The target is the protein GrpE from Gammaproteobacteria.

Target sequence: MSQHDERQTPHGEQDSAAENAPRPDIEKVQDGSEEYVDAGKASADSVAETDELMAELDQARAEAEQYRDQAVRAAAELENVRKRAQRDVESARKFAIEKFASELLGVRDSLELGLKAAEDNHGDFDKLKEGMEMTNRMLASSMEKVGIEPINPEGETFNPEYHEAVSTQPTDELAPNTVASVMQKGYTLNGRVLRAAMVTVAKPAGDS

Starting minibinder sequence: SSPSNSMSPAEAAADLAYAKLYRHILRLVADLSDDHRELYEDFDDAVNRVEAGELSYDELEARRKAMVERFEEIMDENQ

Predicted complex (target, then binder):
């Protein structure tokens, strides 16, 4: 009898009533014999009600079984997705380094070719300088491809998140707290600071 | 410049070595744009013709100067 019961949420309901209280008489006999049911009719109504409850129970059990099956299938799919995602992450980590390393090989080869050319020519500084400048531009492009961007803030307001002040420069040509020169460029990787720019910062000349 | 050349064999070898360095750099950036690829192909042709004796070292020097100017222009446009 109390199987499944205390789950209780029916209160519209009823009524568990009742061994003691007589079954409520049909409240009204106001329209004659409407509220009275003979024993056969009362028995038929009780059987129909029991049949409806059994059908509802069978449906609830079938639905619970379907939900259980769905949960099992979902858990299996989640595990498959998790394993695939983990393999994808491991592969992406390997490839991220591989592409930049390949770009660095090009830079390395350029430097080696430049050194070899310099050995064969005892003073063509301008051509060596051109080769180094072109190599430097290629390196900057390779760094950009992987999300490495320079911090070169000359003339900008000093920002301690991106800049490190190594000295001050007394001047009235720049607003106070303006970057007067960049001693060493900083860099970000995908917006994250790898290295702050080393800068000098303008301050009042103190002639007041 | 004269056909007896003011350029020694060592100077010619060095000029060609620098030209090969520049060609290598241009090849590495050739895929950045059609302009980079065209510049690589033009300079590669010049280097190959010098090696084949079809282009003089004076002409290579003129091509090098034009190449450097164009390289800087293209790289600045793509920054």
């Amino acid at each position: 009898m109390s199987q499944h019961d205390e789950r209780q949420t029916p209160h519209g309901e009823q009524d568990s009533a009742a061994e003691n209280a007589p079954r409520p008489d049909i409240e009204k006999v106001q329209d004659g014999s409407e509220e009275y049911v003979d024993a056969g009719k009362a028995s038929a109504d009780s059987v129909a009600e029991t049949d409806e409850l059994m059908a509802e129970l069978d449906q609830a059990r079938a639905e619970a079984e379907q939900y259980r099956d769905q949960a099992v299938r979902a858990a299996a799919e989640l595990e498959n997705v998790r394993k695939r995602a983990q393999r994808d992450v491991e592969s992406a980590r390997k490839f991220a380094i591989e592409k930049f390393a390949s770009e660095l090989l090009g830079v390395r080869d350029s430097l080696e070719l430049g050194l070899k050319a310099a050995e064969d020519n005892h003073g063509d500084f301008d051509k060596l300088k051109e080769g180094m400048e072109m190599t430097n531009r290629m390196l900057a492009s390779s760094m950009e491809k992987v999300g490495i961007e320079p911090i070169n803030p000359e003339g900008e307001t000093f920002n301690p998140e991106y800049h490190e002040a190594v000295s001050t420069q007394p001047t009235d040509e720049l607003a106070p707290n303006t970057v007067a020169s960049v001693m060493q460029k900083g860099y970000t990787l995908n917006g994250r600071v790898l290295r702050a720019a080393m800068v000098t910062v303008a301050k009042p000349a103190g002639d007041s | 410049s004269s056909p007896s050349n003011s350029m020694s064999p060592a100077e010619a070898a060095a000029d060609l070595a620098y030209a090969k360095l520049y060609r290598h750099i241009l090849r590495l950036v050739a895929d950045l744009s059609d302009d980079h690829r065209e510049l690589y192909e033009d300079f590669d042709d010049a280097v190959n013709r010098v090696e084949a004796g079809e282009l003089s070292y004076d002409e290579l020097e003129a091509r090098r100067k034009a190449m450097v100017e164009r390289f800087e222009e293209i790289m600045d446009e793509n920054q």

Every complex we discuss is a computed model, and every binding outcome is a prediction drawn from such models rather than a measurement.

## Mutant 1: A14F+V68M

We begin with A14F+V68M, and the result is a predicted loss against the starting design. On the binder's first helix, Ala14 rests against the target's Asn121, while Val68, on its third helix, only grazes the target's Glu130. With both side chains enlarged, the binder can no longer be placed reliably on GrpE. Crowding is a possible cause, but we have no new contacts to inspect and cannot blame either swap alone. The starting design remains the current lead.

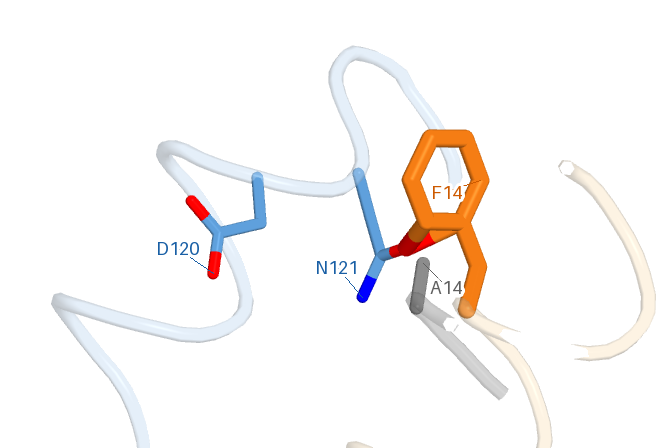
A14F beside the target's Asp120 and Asn121, with the old side chain in gray, the new one in orange and target residues in blue. Dashes in these pictures mark polar contacts in a single prediction; the text counts only contacts that most of the models share.

## Mutant 2: I25M

I25M brings a large predicted loss. The binder's Ile25, on the first helix, sits against Ser110 and Met134 of the target, and with methionine there the model finds no convincing bound arrangement. Both residues are hydrophobic, but isoleucine is compact and branches next to the backbone, whereas methionine is long and flexible. We can infer that shape matters here, beyond simple greasiness. Isoleucine stays.

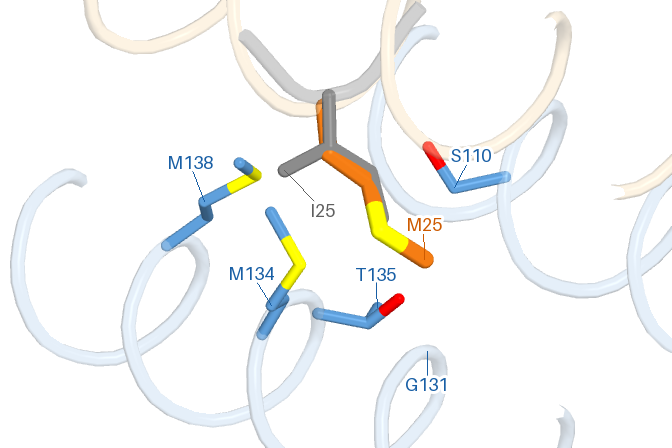
I25M with the target's Ser110, Gly131, Met134, Thr135 and Met138.

## Mutant 3: L32D

Now take L32D, which gives a predicted gain. Leu32, farther along the binder's first helix, hardly reaches the target's Ser141 and Lys145. Aspartate in its place forms a salt bridge with that lysine. The likely benefit is that a hydrophobic side chain doing little among polar neighbors gives way to one with an oppositely charged partner. This mutant becomes the current lead.

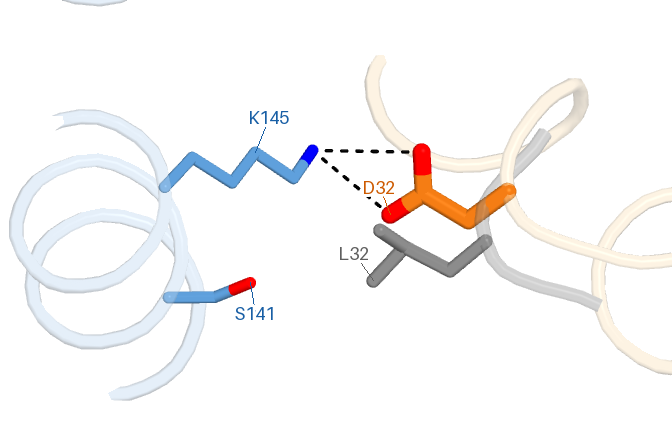
L32D next to Ser141 and Lys145 of the target.

## Mutant 4: L21W

With L21W we get a large predicted gain. Leu21, on the binder's first helix, touches the target's Ser110 and Leu113. Tryptophan keeps those partners and extends to the target's Gly114, Leu128, Gly131 and Met132. It also makes hydrogen bonds to Ser110, involving both backbone and side chain.

Notice the glycines. Lacking side chains, they leave hollows on a helix surface where a broad, flat ring can lie. Tryptophan probably fills space that leucine leaves empty, while its ring NH offers a hydrogen bond donor that leucine lacks. Trp21 joins Asp32 in the current lead.

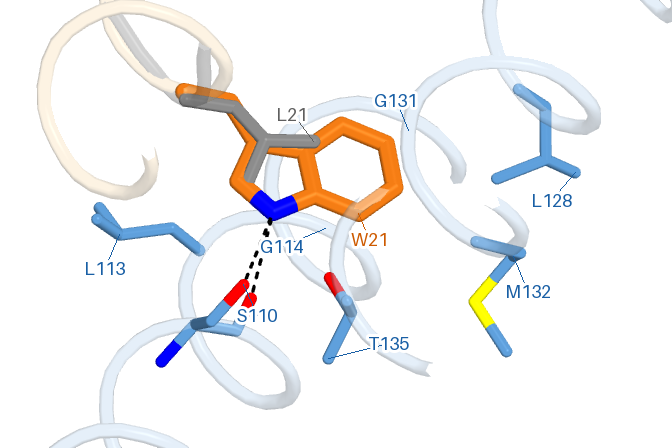
L21W among the target's Ser110, Leu113, Gly114, Leu128, Gly131 and Met132.

## Mutant 5: Y18I+L28Q

The pair Y18I+L28Q, both on the binder's first helix, yields a predicted gain. In the current lead, Tyr18 lies across the target's Ala117, Asn121, Lys127 and Leu128, and the smaller isoleucine retains only Lys127. At binder position 28, glutamine meets the target's Gly106 and Met138, just as leucine does.

Those contacts alone do not explain a gain, so look at the neighbors. The binder's Tyr22 stops leaning on the target's Lys127 and acquires hydrogen bonds to Glu130 and the backbone of Gly131. The binder's His24 adds a hydrogen bond to the backbone of the target's Gly106. Perhaps the helix settles more favorably, though we cannot say which swap is responsible. Both are carried into the current lead.

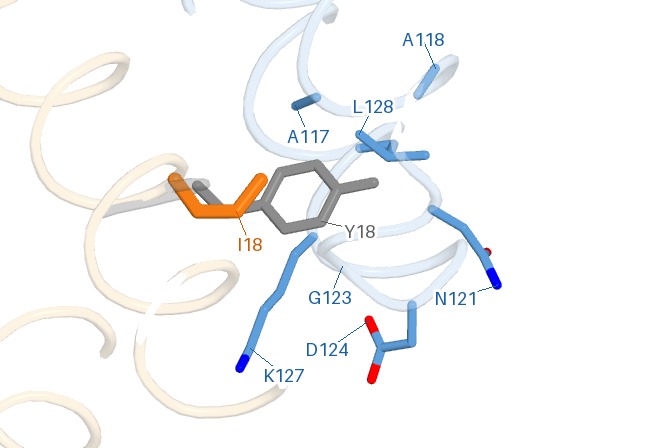
Y18I and nearby target residues, including Ala117, Asn121, Lys127 and Leu128.

## Mutant 6: V29S

V29S leaves predicted binding essentially unchanged. Val29, on the binder's first helix, just brushes the target's Met138, and the smaller, polar serine has no consistent partner on GrpE. Giving up so marginal a contact apparently costs little. The current lead keeps its valine.

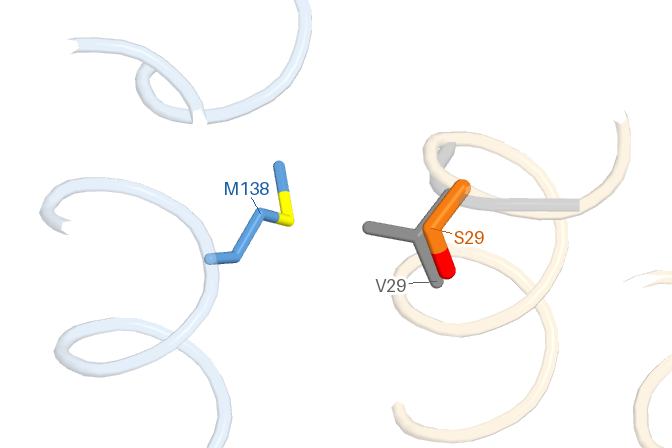
V29S near the target's Met138.

## Mutant 7: I25L+V68R

For I25L+V68R, the outcome is a predicted loss. The binder's Ile25 now contacts the target's Met134 and Met138, and leucine reaches Ser110 and Thr135 as well. The binder's Val68 rests on the target's Glu130. Arginine there adds salt bridges to Glu130 and Glu133, a hydrogen bond to the Glu130 backbone and contact with Met134. Meanwhile, the binder's Tyr22 loses its hydrogen bond to the backbone of the target's Gly131.

So a busier interface can still fare worse. Altered branching at position 25 or extra bulk at 68 may disturb the fit, but this pair cannot separate the possibilities. Neither swap is kept.

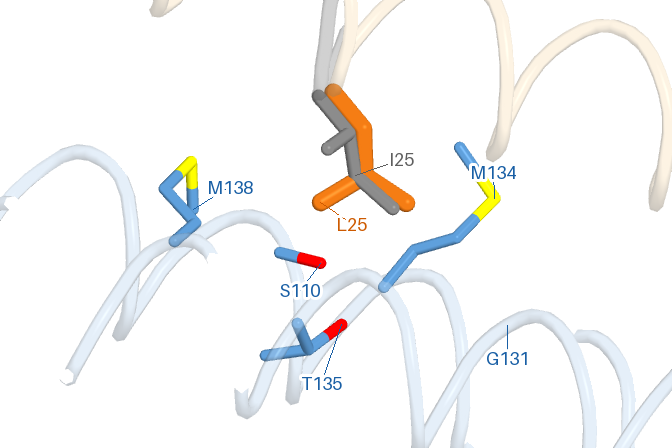
I25L with Ser110, Gly131, Met134, Thr135 and Met138 of the target.

## Mutant 8: A14E

A14E comes out level with the current lead in predicted binding. The binder's Ala14 is by now only in glancing contact with His122, in a target loop. Glutamate lies against the target's His122 and Gly123 and hydrogen bonds to the glycine's backbone. Such a bond may do little more than replace one with water, which would explain the lack of benefit. We stay with alanine.

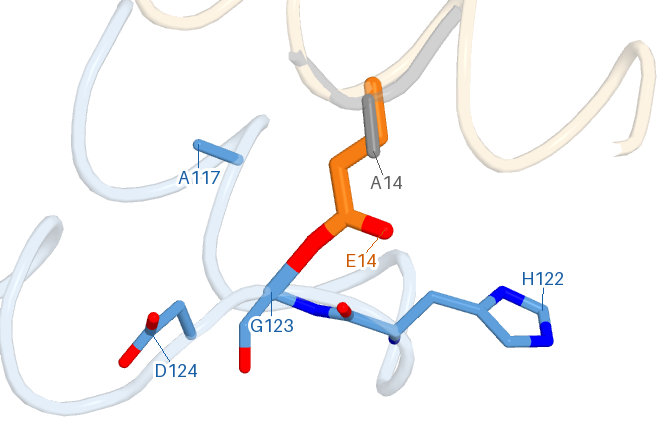
A14E beside the target's Ala117, His122, Gly123 and Asp124.

## Mutant 9: W21F

W21F produces a large predicted loss. Phenylalanine still meets the target's Ser110, Leu113, Gly114, Gly131 and Met132, but it falls short of Leu128 and has no donor for tryptophan's hydrogen bonds to Ser110.

The changes spread, too. The binder's Tyr22 loses its hydrogen bond to the target's Glu130, and the binder's Val68 loses touch with that same residue. The binder's Asp32 comes near a like charge, the target's Glu103, although a similar pairing between the binder's Arg64 and the target's Lys127 disappears. An aromatic ring alone seems insufficient at position 21, and tryptophan is retained.

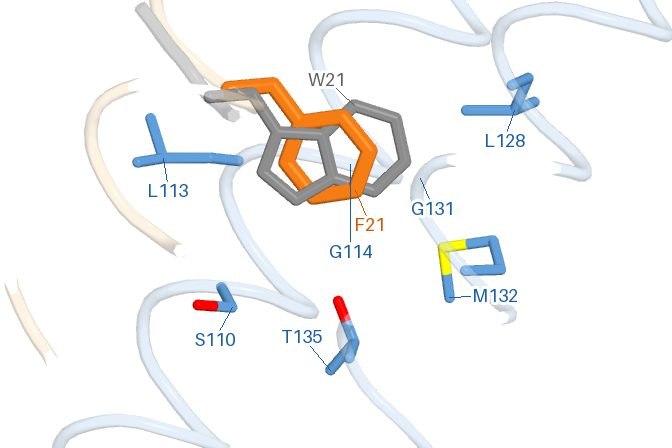
W21F surrounded by the target's Ser110, Leu113, Gly114, Leu128, Gly131 and Met132.

## Mutant 10: A17N+D32Y

With A17N+D32Y, the prediction hardly moves. Ala17, on the binder's first helix, has no stable target contact in the current lead, and asparagine gives it a hydrogen bond to the target's Asp120. At binder position 32, tyrosine gives up the salt bridge and instead lies against the target's Ser141 and Lys145. That patch may accept either kind of contact, or the swaps may offset each other. Neither goes forward.

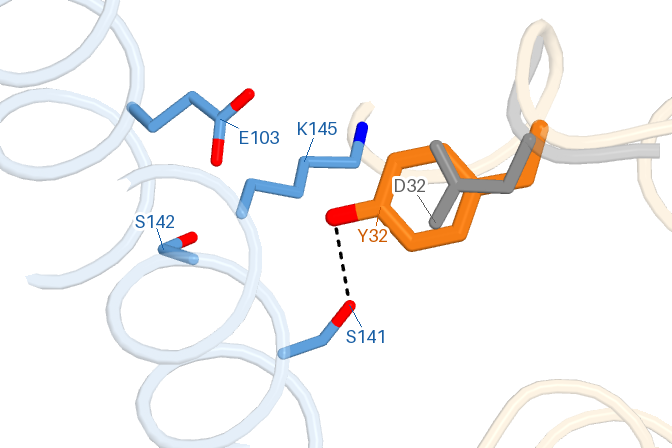
D32Y with the target's Glu103, Ser141, Ser142 and Lys145.

## Mutant 11: A14E+R64E

A14E+R64E gives neither a predicted gain nor a predicted loss. Where alanine only skims the target's His122, the binder's Glu14 hydrogen bonds to that residue's backbone and touches the neighboring Asp120 and Asn121. On the binder's third helix, Arg64 forms a salt bridge with the target's Glu130 but sits close to the positive Lys127. Reversing its charge replaces that arrangement with a salt bridge to Lys127.

However, the binder's Glu61 trades its own bridge to that lysine for simple contact, and the binder's Tyr22 loses its hydrogen bonds to the target's Glu130 and Gly131. These changes plausibly cancel, and the current lead stands.

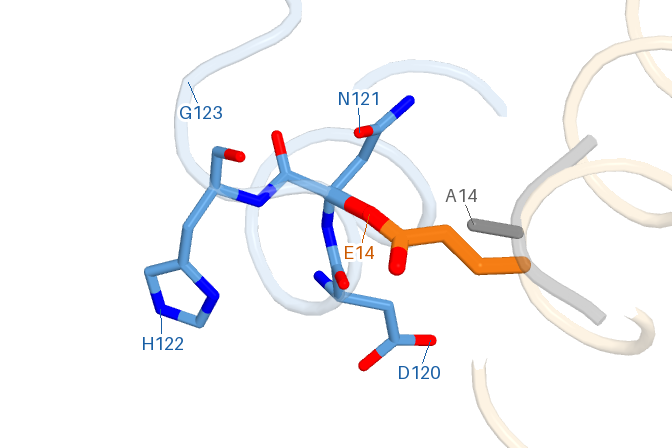
A14E alongside the target's Asp120, Asn121, His122 and Gly123.

## Mutant 12: A14T

For A14T, predicted binding holds steady. Threonine turns the binder's faint touch on the target's His122 into a fuller contact, with no evident reward. Together with the glutamate mutants, this suggests that added contact with this loop contributes little. Alanine remains in place.

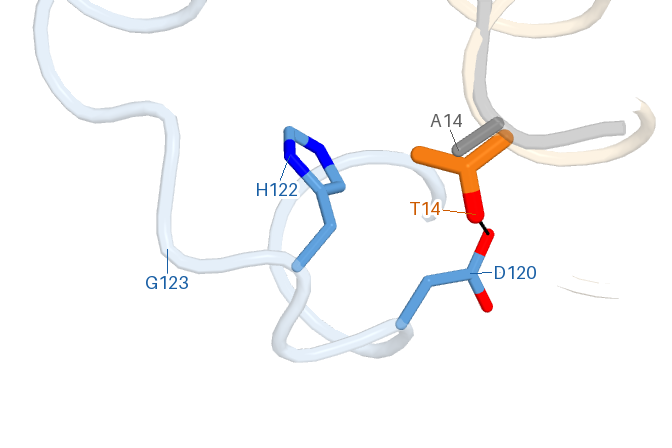
A14T near Asp120, His122 and Gly123 of the target.

## Mutant 13: E72N

E72N makes no appreciable difference to the prediction. Glu72, on the binder's third helix, forms a salt bridge with the target's Arg137, and neutral asparagine makes a hydrogen bond to it instead. The charge may be dispensable because the binder's Asp76 also pairs with that arginine. The swap is not carried forward.

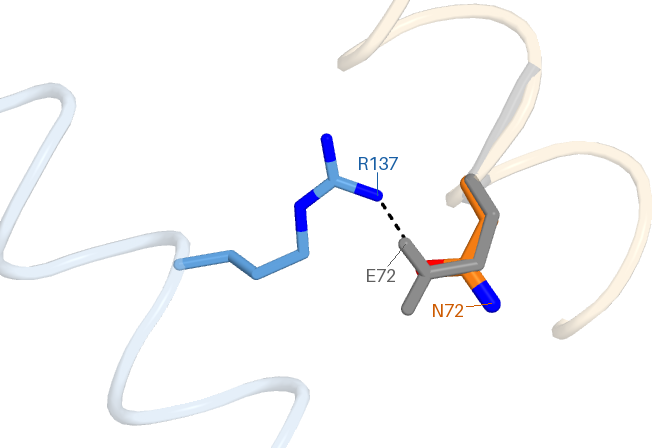
E72N beside the target's Arg137.

## Mutant 14: Y22N+H24Y

Next is Y22N+H24Y, a predicted tie with the current lead. The binder's Tyr22 hydrogen bonds to the target's Glu130 and the backbones of Lys127 and Gly131, while lying over Glu130, Gly131 and Met134. Asparagine keeps only the Met134 contact, and the binder's Leu26 now touches that methionine too.

At binder position 24, tyrosine preserves histidine's contacts with the target's Asp109, Ser110 and Leu113. It rests against the target's Gly106 and hydrogen bonds to Asp109 in place of the Gly106 backbone. Either these additions compensate, or Tyr22 matters less than its contacts suggest. The current lead is unchanged.

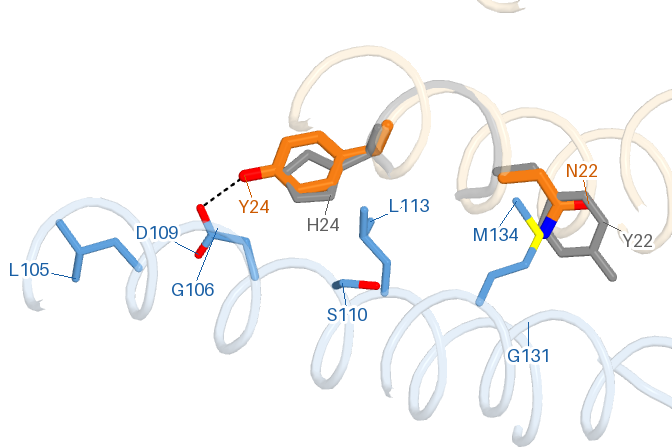
Y22N+H24Y with target residues including Gly106, Asp109, Ser110, Leu113, Gly131 and Met134.

## Mutant 15: W21H+E72D

W21H+E72D results in a large predicted loss. Histidine at binder position 21 preserves the hydrogen bonds to the target's Ser110 and still meets Leu113, Gly114 and Gly131, but its smaller ring no longer reaches Leu128 or Met132. Aspartate at binder position 72 maintains the salt bridge to the target's Arg137.

The swaps are not tested separately, but the lost contacts point toward position 21. Read alongside W21F, this suggests that hydrogen bonding cannot stand in for tryptophan's size and hydrophobic reach. Both swaps are left behind.

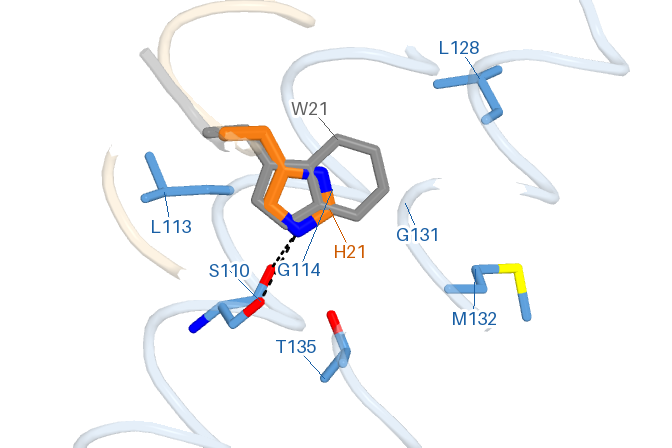
W21H amid the target's Ser110, Leu113, Gly114, Leu128, Gly131 and Met132.

## Mutant 16: V29I

V29I is predicted to be neutral. Isoleucine's extra carbon firms up the binder's tenuous contact with the target's Met138. Since serine removes that contact with equally little effect, position 29 appears to carry little of the interface. Valine stays.

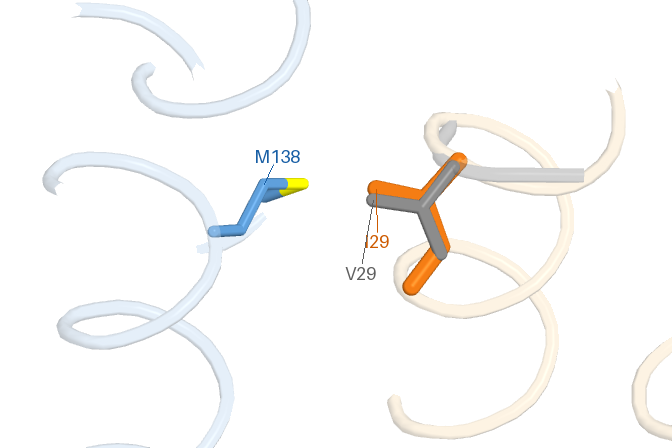
V29I next to Met138 of the target.

## Mutant 17: A14R+H24F

With A14R+H24F, predicted binding is about the same as before. At binder position 14, alanine's light touch on the target's His122 gives way to an arginine that contacts and hydrogen bonds to Asn121. At binder position 24, phenylalanine loses histidine's hydrogen bond to the target's Gly106 backbone but covers Gly106, Asp109, Ser110 and Leu113. A ring over this patch may matter more than a particular hydrogen bond, though compensation by the arginine is possible. Neither swap is adopted.

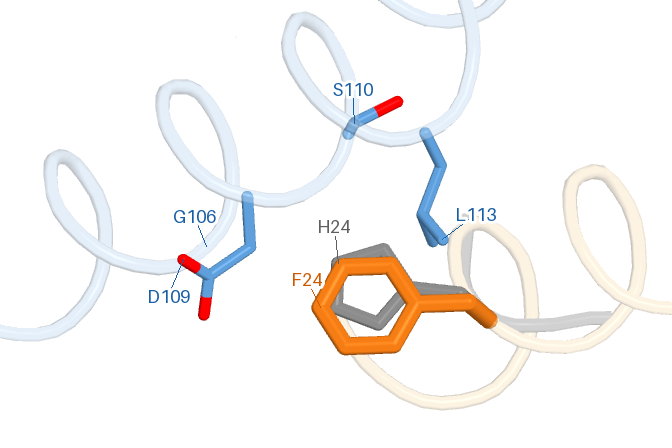
H24F with the target's Gly106, Asp109, Ser110 and Leu113.

## What GrpE wants from a binder

The best design in this series is mutant 5, which carries Y18I+L21W+L28Q+D32 in place of Leu32 (L32D). It shows a large predicted gain over the start, and its interface is modeled with confidence.

Final sequence: SSPSNSMSPAEAAADLAIAKWYRHILRQVADDSDDHRELYEDFDDAVNRVEAGELSYDELEARRKAMVERFEEIMDENQ

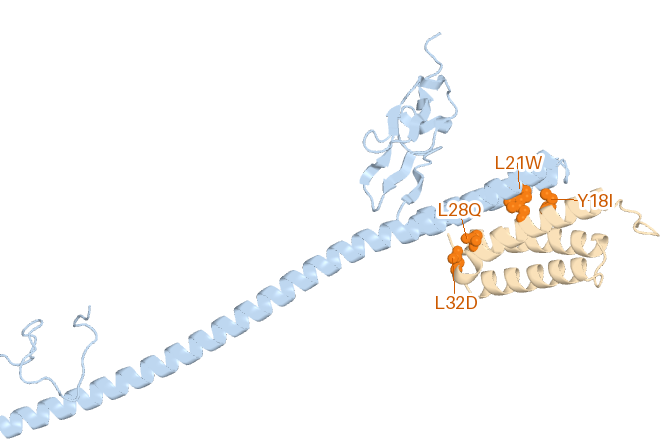
The whole final complex, with the target in pale blue, the binder in pale orange and the side chains that differ from the start as orange spheres.

Above all, the predictions favor tryptophan at binder position 21, lying over the target's Gly114 and Gly131, reaching Leu128 and Met132, and hydrogen bonding to Ser110. They also favor isoleucine at binder position 25, against the target's Met134 and Met138. Position 32 benefits from engaging the target's Lys145, as aspartate does, and tyrosine may serve too. The binder's Ile18 and Gln28 are supported only as a pair.

Around this center, the modeled binder matches the target's charges: its Asp15 and Glu61 face the target's Lys127, its Arg64 faces Glu130, and its Glu72 and Asp76 face Arg137. Its Met67, Phe71 and Met75 cover the target's Met134 and Arg137, though no mutant tests them. Position 24 appears to accept different aromatic rings, position 29 is tolerant, and polar swaps at 14 bring no predicted gain.

The predictions argue against smaller rings at 21 and methionine at 25. They also counsel caution with long side chains at 68, which appear only in paired swaps, each time with a predicted loss.